Student: A lone isoleucine sits among the charged and small side chains of a mostly helical site on our target, small ribosomal subunit protein bS20 from candidate phyla bacteria.

The target sequence is: MPIKDAGKKDVRQNERRQVRNLRKKRELHDLIQDFDNAIKDEKFAEAEQMLPTIQKKLDKASNSFLKRGRAQRKVSRLNKRLNTAKASA

The starting nanobody, numbered sequentially along its chain, is: EVQLVESGGGLVQPGGSLRLSCTASGMSGFILKMGWYRQAPGNQRELAATITGRGRTKYADSVKGRFTISRDKNTVYLQMNSLKPEDTAVYYCHLLLLPQGYGGANYWGQGTQVTVSS

Computed backbone of the complex, before any changes:
Amino acid sequence: MPIKDAGKKDVRQNERRQVRNLRKKRELHDLIQDFDNAIKDEKFAEAEQMLPTIQKKLDKASNSFLKRGRAQRKVSRLNKRLNTAKASA
Amino acid sequence: EVQLVESGGGLVQPGGSLRLSCTASGMSGFILKMGWYRQAPGNQRELAATITGRGRTKYADSVKGRFTISRDKNTVYLQMNSLKPEDTAVYYCHLLLLPQGYGGANYWGQGTQVTVSS
Repeated sequence: MPIKDAGKKDVRQNERRQVRNLRKKRELHDLIQDFDNAIKDEKFAEAEQMLPTIQKKLDKASNSFLKRGRAQRKVSRLNKRLNTAKASA
Repeated sequence: EVQLVESGGGLVQPGGSLRLSCTASGMSGFILKMGWYRQAPGNQRELAATITGRGRTKYADSVKGRFTISRDKNTVYLQMNSLKPEDTAVYYCHLLLLPQGYGGANYWGQGTQVTVSS
């Protein structure tokens, strides 16, 4: 009896965590897309203002569904994208 | 792999015209900027003309009014009119790509010689 109830609770908790992680992945993807669109529109100040939020979400993702080294590499690459585009504008 | 294919260089008399073209292929992403830089012997590579993905153009002061840059998708053109001996240089196609994923990417063609001589 207690083992069955604990097992069902664990399955529901895993399903909720998976849904939450998918929403976080989509949210991060959309924000990075907004950053790229700002660069494409030559709105570099707006893109630069997005970086702290993107970095925060990447740091949080490195605690759950994204390895820390990859999160840090993504942040570095986004900064390089912005700096390269600003210098060429 | 990204490739830039340049054409249209050559020998021309002062006052003549040339049209350079450069086609980019083998990439995925957004073209932020394409353009032409030139390098005369003994000099550093310098901007001649650029055009952004939104169509905004920029020219070196030395070529304004004589050169016109335009773009059709992945191909950039440089119409060079009223050519002068000081326009003699190797002209390099430049591509600034915002690739799929992260980071930026700069690509250069191998260059095409433009010689303006009597």

How should I read changes to this binder?

Tutor: Every structure, gain, loss and tie here is a computational estimate, not a measurement. Each variant is compared with the working design, the best so far. That begins as the starting nanobody, which has no reliably modelled placement on the target.

Student: What does Tyr102Phe/Asn106His do in CDR3?

Tutor: Predicted affinity is about unchanged, so the starting design stays. Removing a hydroxyl and exchanging an amide for an imidazole leaves the placement uncertain.

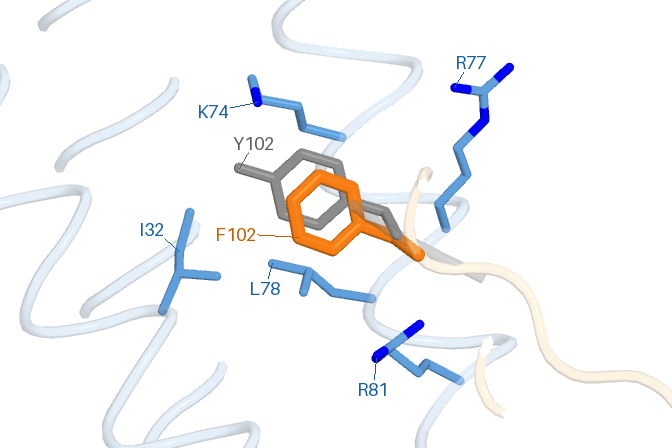
Tyr102Phe near target Lys74, Arg77 and Arg81, with the old side chain gray, the new one orange and target residues blue. Only one of the repeated predictions is pictured each time, with dashes for its possible hydrogen bonds; the description keeps to bonds found in a majority of the models.

Student: And Leu32Asp/Gly101Gln, in CDR1 and CDR3?

Tutor: It is a poorer predicted binder and is dropped. A hydrophobic side chain becomes acidic and a flexible glycine becomes an amide, but neither design has dependable contacts to explain the loss.

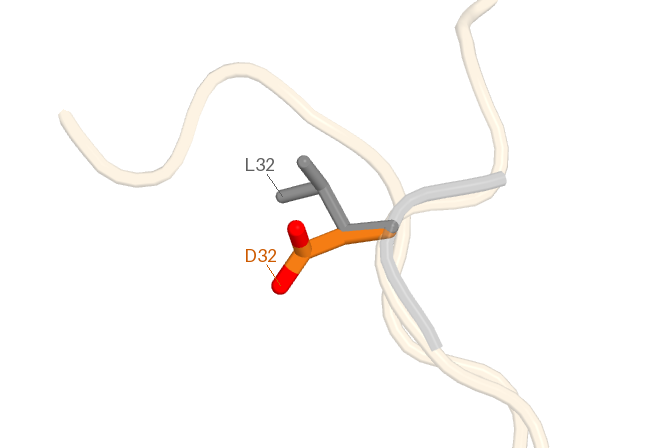
Leu32Asp, with the old binder overlaid on the new pose and no target residue close enough to draw.

Student: What about Phe30Tyr/Thr52Glu, in CDR1 and CDR2?

Tutor: The modelled interaction gets weaker. The pair adds a hydroxyl and a negative charge, but with the placement still unresolved, the cause is unclear.

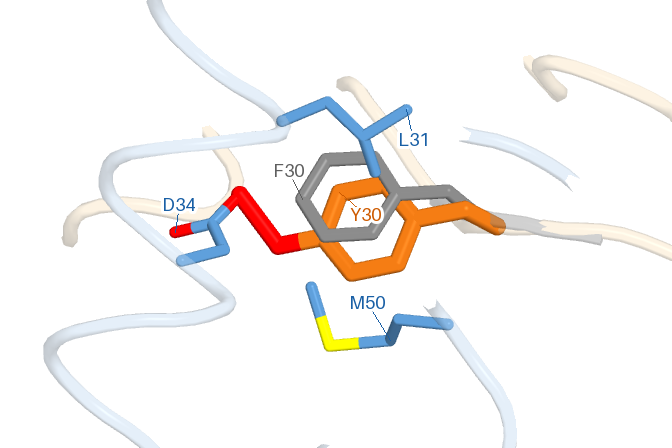
Phe30Tyr near target Leu31, Asp34 and Met50, with the old binder overlaid on the new pose.

Student: How does Lys33Leu/Leu96Asn fare?

Tutor: It gives a predicted loss, so we keep the starting design. CDR1 gives up a charge and CDR3 a hydrophobic side chain, again with no trustworthy contacts to interpret.

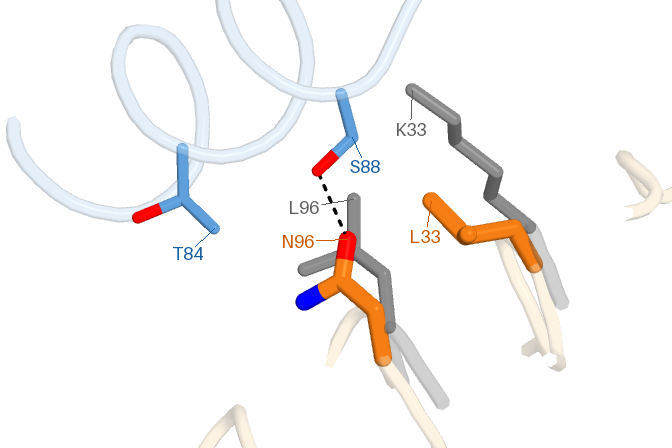
Lys33Leu and Leu96Asn near target Thr84 and Ser88.

Student: And Leu98Met/Gly101Asp, both in CDR3?

Tutor: This is a better predicted binder and becomes the working design. A defined pose appears, with Met98 resting against target Arg81, Thr84 and Ala85, and the backbone of Asp101 hydrogen-bonding to target Arg77. Flexible methionine may fit the helix surface well, and aspartate may suit its positive charge, though neither is tested alone.

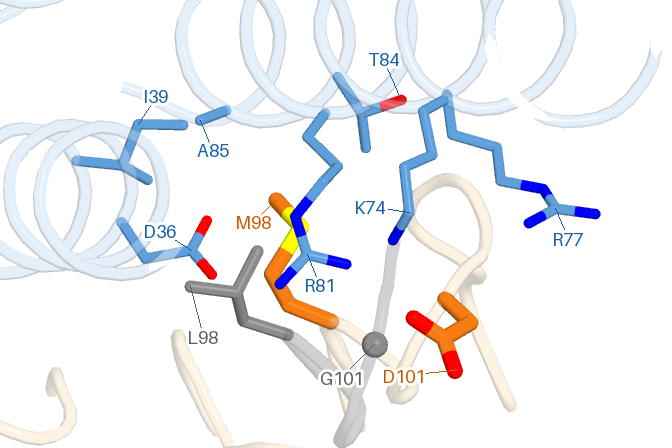
Leu98Met and Gly101Asp near target Lys74, Arg77, Arg81, Thr84 and Ala85.

Student: What comes of Lys33Arg/Gly103Val?

Tutor: Predicted affinity falls sharply, and the pose becomes unreliable. In the working design, which stays, Lys33 lies against target Ser88 and hydrogen-bonds to its backbone, while Gly103 grazes target Arg77, Lys80 and Arg81. Both substitutions add bulk, but those contacts don't explain so large a loss.

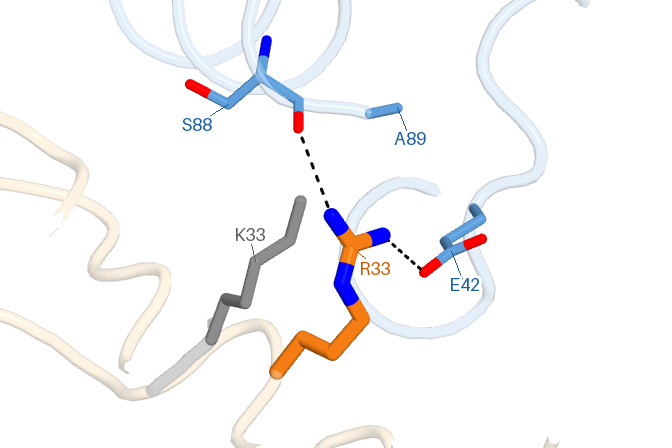
Lys33Arg near target Glu42, Ser88 and Ala89.

Student: What about Phe30Asp/Arg54Leu/Arg56Trp, across CDR1 and CDR2?

Tutor: It is predicted to destabilize the complex greatly, and no clear pose survives. In the working design, Phe30 packs against target Asp36 and Lys40. Arg54 touches that lysine and forms a salt bridge with target Asp41, and Arg56 forms one with target Glu42. Removing both positive charges while adding a negative one plausibly suits this acidic patch badly.

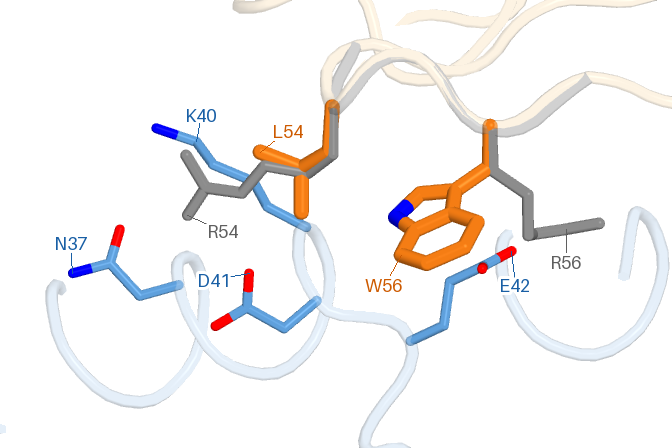
Arg54Leu and Arg56Trp near target Lys40, Asp41 and Glu42, with the variant overlaid on the earlier pose.

Student: And Asp101Lys/Tyr102Met/Gly104Arg in CDR3?

Tutor: The modelled interaction gets much weaker, with no settled placement. Previously, the backbones of Asp101 and Tyr102 hydrogen-bond to target Arg77 and Arg81 respectively, and Gly104 brushes target Arg81 and Thr84. The added positive charge may be repelled by this basic helix.

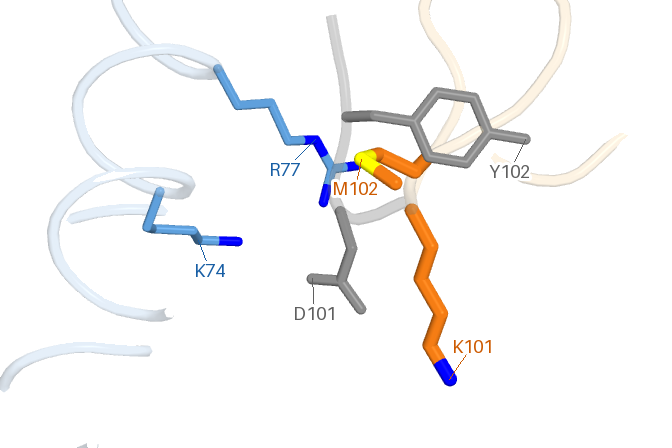
Asp101Lys and Tyr102Met near target Lys74 and Arg77.

Student: How does Thr52Ile/Tyr102Arg/Gly104Arg compare?

Tutor: It brings a large predicted loss and an uncertain pose. Thr52, which only skims target Glu42, gives up its hydroxyl, and arginines replace residues beside target Arg81. Repulsion is again plausible, but the shared Gly104Arg cannot be singled out.

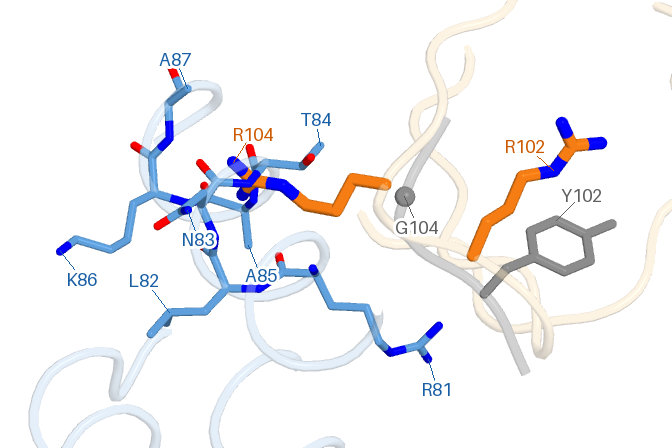
Tyr102Arg and Gly104Arg near target Arg81, Thr84 and Ala85, with the variant overlaid on the earlier pose.

Student: What happens with Lys33Arg/Tyr102Trp?

Tutor: Predicted affinity falls, so it is set aside. Arg33 keeps lysine's contacts with target Ser88, adds a hydrogen bond to the backbone of target Ala85 and touches target Ala89. But the pose shifts, and Trp102 holds no lasting contact where tyrosine's backbone bonded to target Arg81. Asp101 loses its bond to target Arg77, and Phe30 leaves target Asp36. New contacts, including Thr52 with target Glu42 and Met98 with target Ile39, apparently don't compensate.

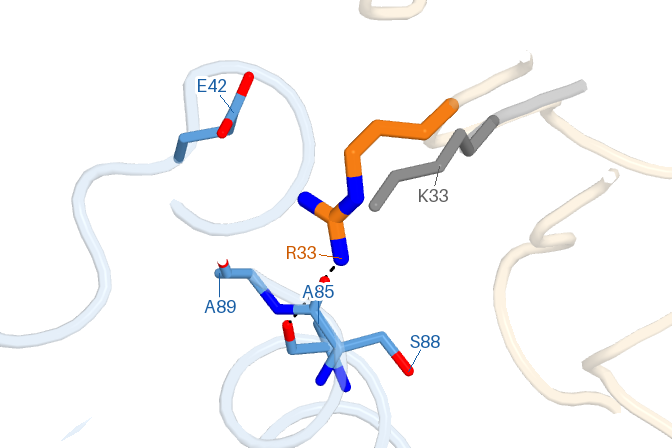
Lys33Arg near target Glu42, Ala85, Ser88 and Ala89.

Student: And Arg56Gln/Asp101Met/Tyr102Arg?

Tutor: This is a poorer predicted binder, and the working design stands. Neutral Gln56 has only a glancing contact with target Glu42 in place of the salt bridge, and Arg54 loses its bridge to target Asp41. Met101 gives up the backbone bond to target Arg77 and just brushes target Ile32, Arg77 and Arg81. Arg102 keeps the backbone bond to target Arg81, which therefore doesn't require tyrosine. Poorer charge matching may account for the loss.

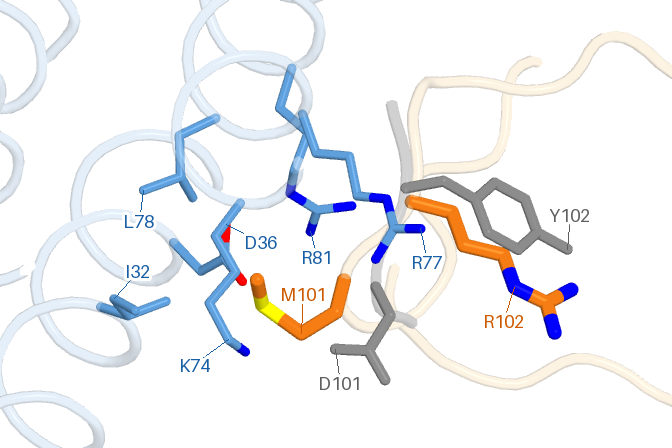
Asp101Met and Tyr102Arg near target Ile32, Lys74, Arg77 and Arg81.

Student: What does Phe30Ala/Gly103Arg/Gly104Asn do?

Tutor: The modelled interaction weakens greatly, leaving no dependable pose. Alanine removes the ring that lay against target Asp36 and Lys40, while larger residues replace glycines that skimmed the basic helix. Lost packing, crowding or repulsion could each contribute.

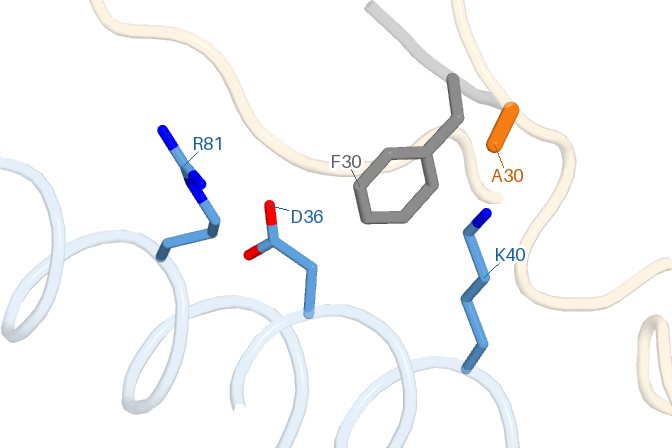
Phe30Ala near target Asp36, Lys40 and Arg81.

Student: And Arg54Pro/Tyr102Trp/Gly103Val?

Tutor: It is predicted to stabilize the complex and becomes the working design. Pro54 trades arginine's salt bridge for packing against target Asp41 and Glu42. Trp102 keeps the backbone bond to target Arg81 and leans on target Arg77. Val103 packs against target Arg77 and Lys80, which glycine only grazed, probably using the hydrocarbon stretches of those long side chains.

Elsewhere, Phe30 reaches target Ile39 and Thr52 hydrogen-bonds to target Glu42, though some contacts go, including Asp101's bond to target Arg77. Trp102 and Val103 each appeared in a predicted loss alongside Lys33Arg, so their value may depend on the accompanying substitutions.

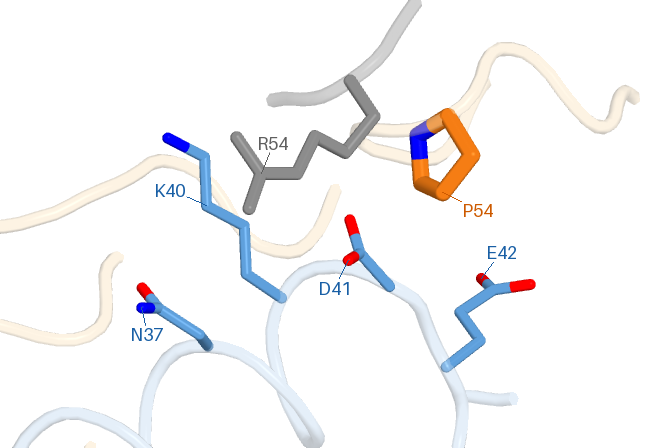
Arg54Pro near target Lys40, Asp41 and Glu42.

Student: What about Thr52Arg/Trp102Phe?

Tutor: It gives a predicted loss and is not kept. Arg52 replaces threonine's hydrogen bond to target Glu42 with a salt bridge and also touches target Ala89. The smaller Phe102 retains the backbone bond to target Arg81 but no longer packs on target Arg77. Asp101 regains its bond to that arginine but loses a salt bridge with target Lys74, and Lys33 loses its bond to target Ser88. A new salt bridge need not improve the whole interface.

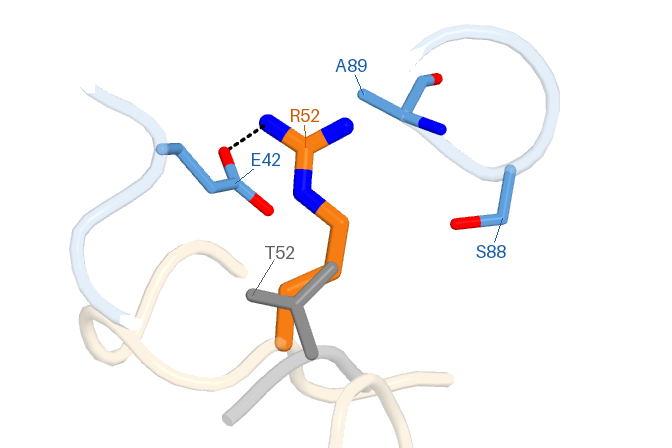
Thr52Arg near target Glu42, Ser88 and Ala89.

Student: How does Met98Leu/Val103Gly fare?

Tutor: Predicted affinity falls steeply, and the pose is no longer reliable. These reversions remove the methionine lying against target Arg81 and the valine against target Arg77 and Lys80. That packing probably helps seat CDR3, although an earlier working design held its pose with Gly103.

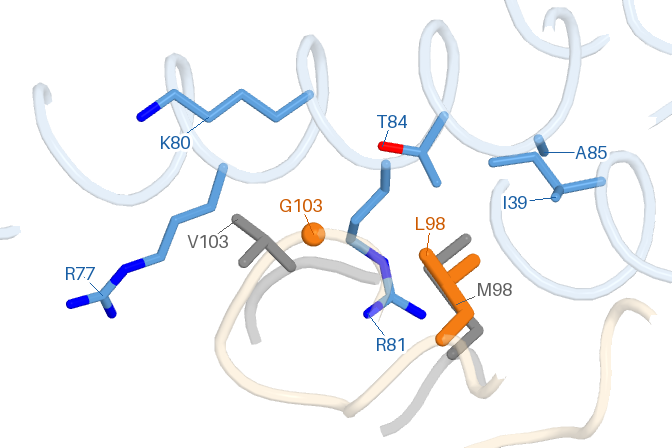
Met98Leu and Val103Gly near target Arg77, Lys80, Arg81, Thr84 and Ala85.

Student: And Leu32Val/Ala105Val, in CDR1 and CDR3?

Tutor: The modelled interaction gets stronger, and both are kept. Leu32 packed against target Ala85, whereas the shorter Val32 only brushes target Ser88. Position 105 has no consistent target contact before or after. Met98, however, now packs against target Thr84 and Ala85, so the benefit may be indirect, perhaps because valine at 32 leaves it more room.

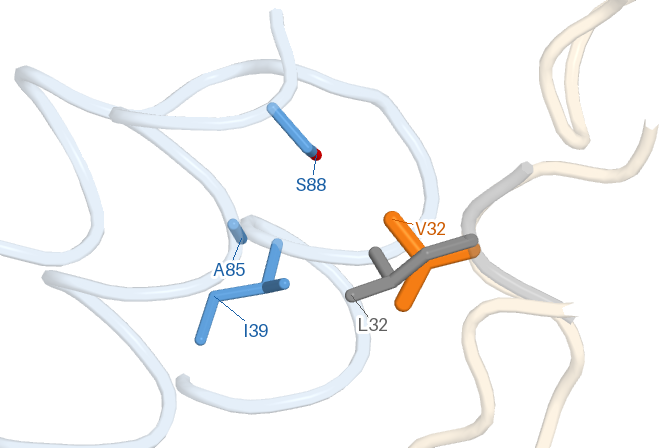
Leu32Val near target Ile39, Ala85 and Ser88.

Student: Which design comes out best overall?

Tutor: That last variant, carrying Leu32Val/Arg54Pro/Leu98Met/Gly101Asp/Tyr102Trp/Gly103Val/Ala105Val. It is a far better predicted binder than the start, though its modelled interface is only moderately confident.

Its sequence is: EVQLVESGGGLVQPGGSLRLSCTASGMSGFIVKMGWYRQAPGNQRELAATITGPGRTKYADSVKGRFTISRDKNTVYLQMNSLKPEDTAVYYCHLLLMPQDWVGVNYWGQGTQVTVSS

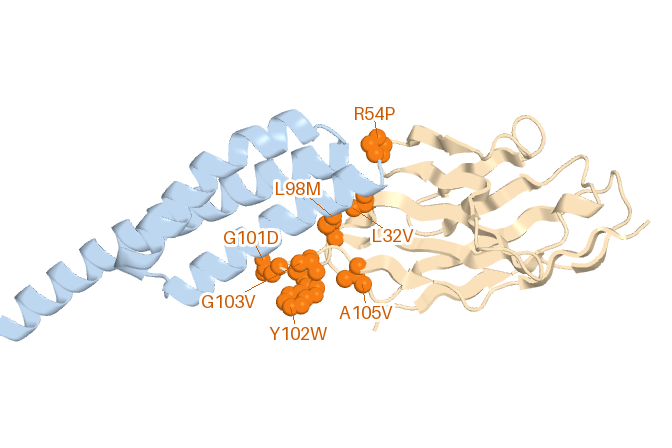
The final complex, with the target pale blue, the binder pale orange and side chains that differ from the start as orange spheres.

Student: So what does this target want from a binder?

Tutor: Along its basic helix, the predictions favor a largely hydrophobic CDR3 with an acidic residue. Leu96 and Met98 cover target Thr84, with Met98 also reaching target Arg81 and Ala85. The broad ring of Trp102 and the branched Val103 lie against target Arg77, with Val103 also on target Lys80. Asp101 pairs with target Lys74, and the backbone at 99, 101 and 102 hydrogen-bonds to the target's arginines.

On the other helix and its adjoining loop, they favor aromatic Phe30 against target Asp36, Ile39 and Lys40, compact Pro54 against target Asp41 and Glu42, and Thr52's hydroxyl and Arg56's positive charge toward that glutamate. Lys33 and Lys58 hydrogen-bond to the backbone at the target's C-terminal end.

They disfavor adding positive charge at 101 to 104, losing the ring at 30, neutralizing 56, arginine at 33, and reverting 98 and 103 together. Since the substitutions always come in groups, these preferences remain inferences.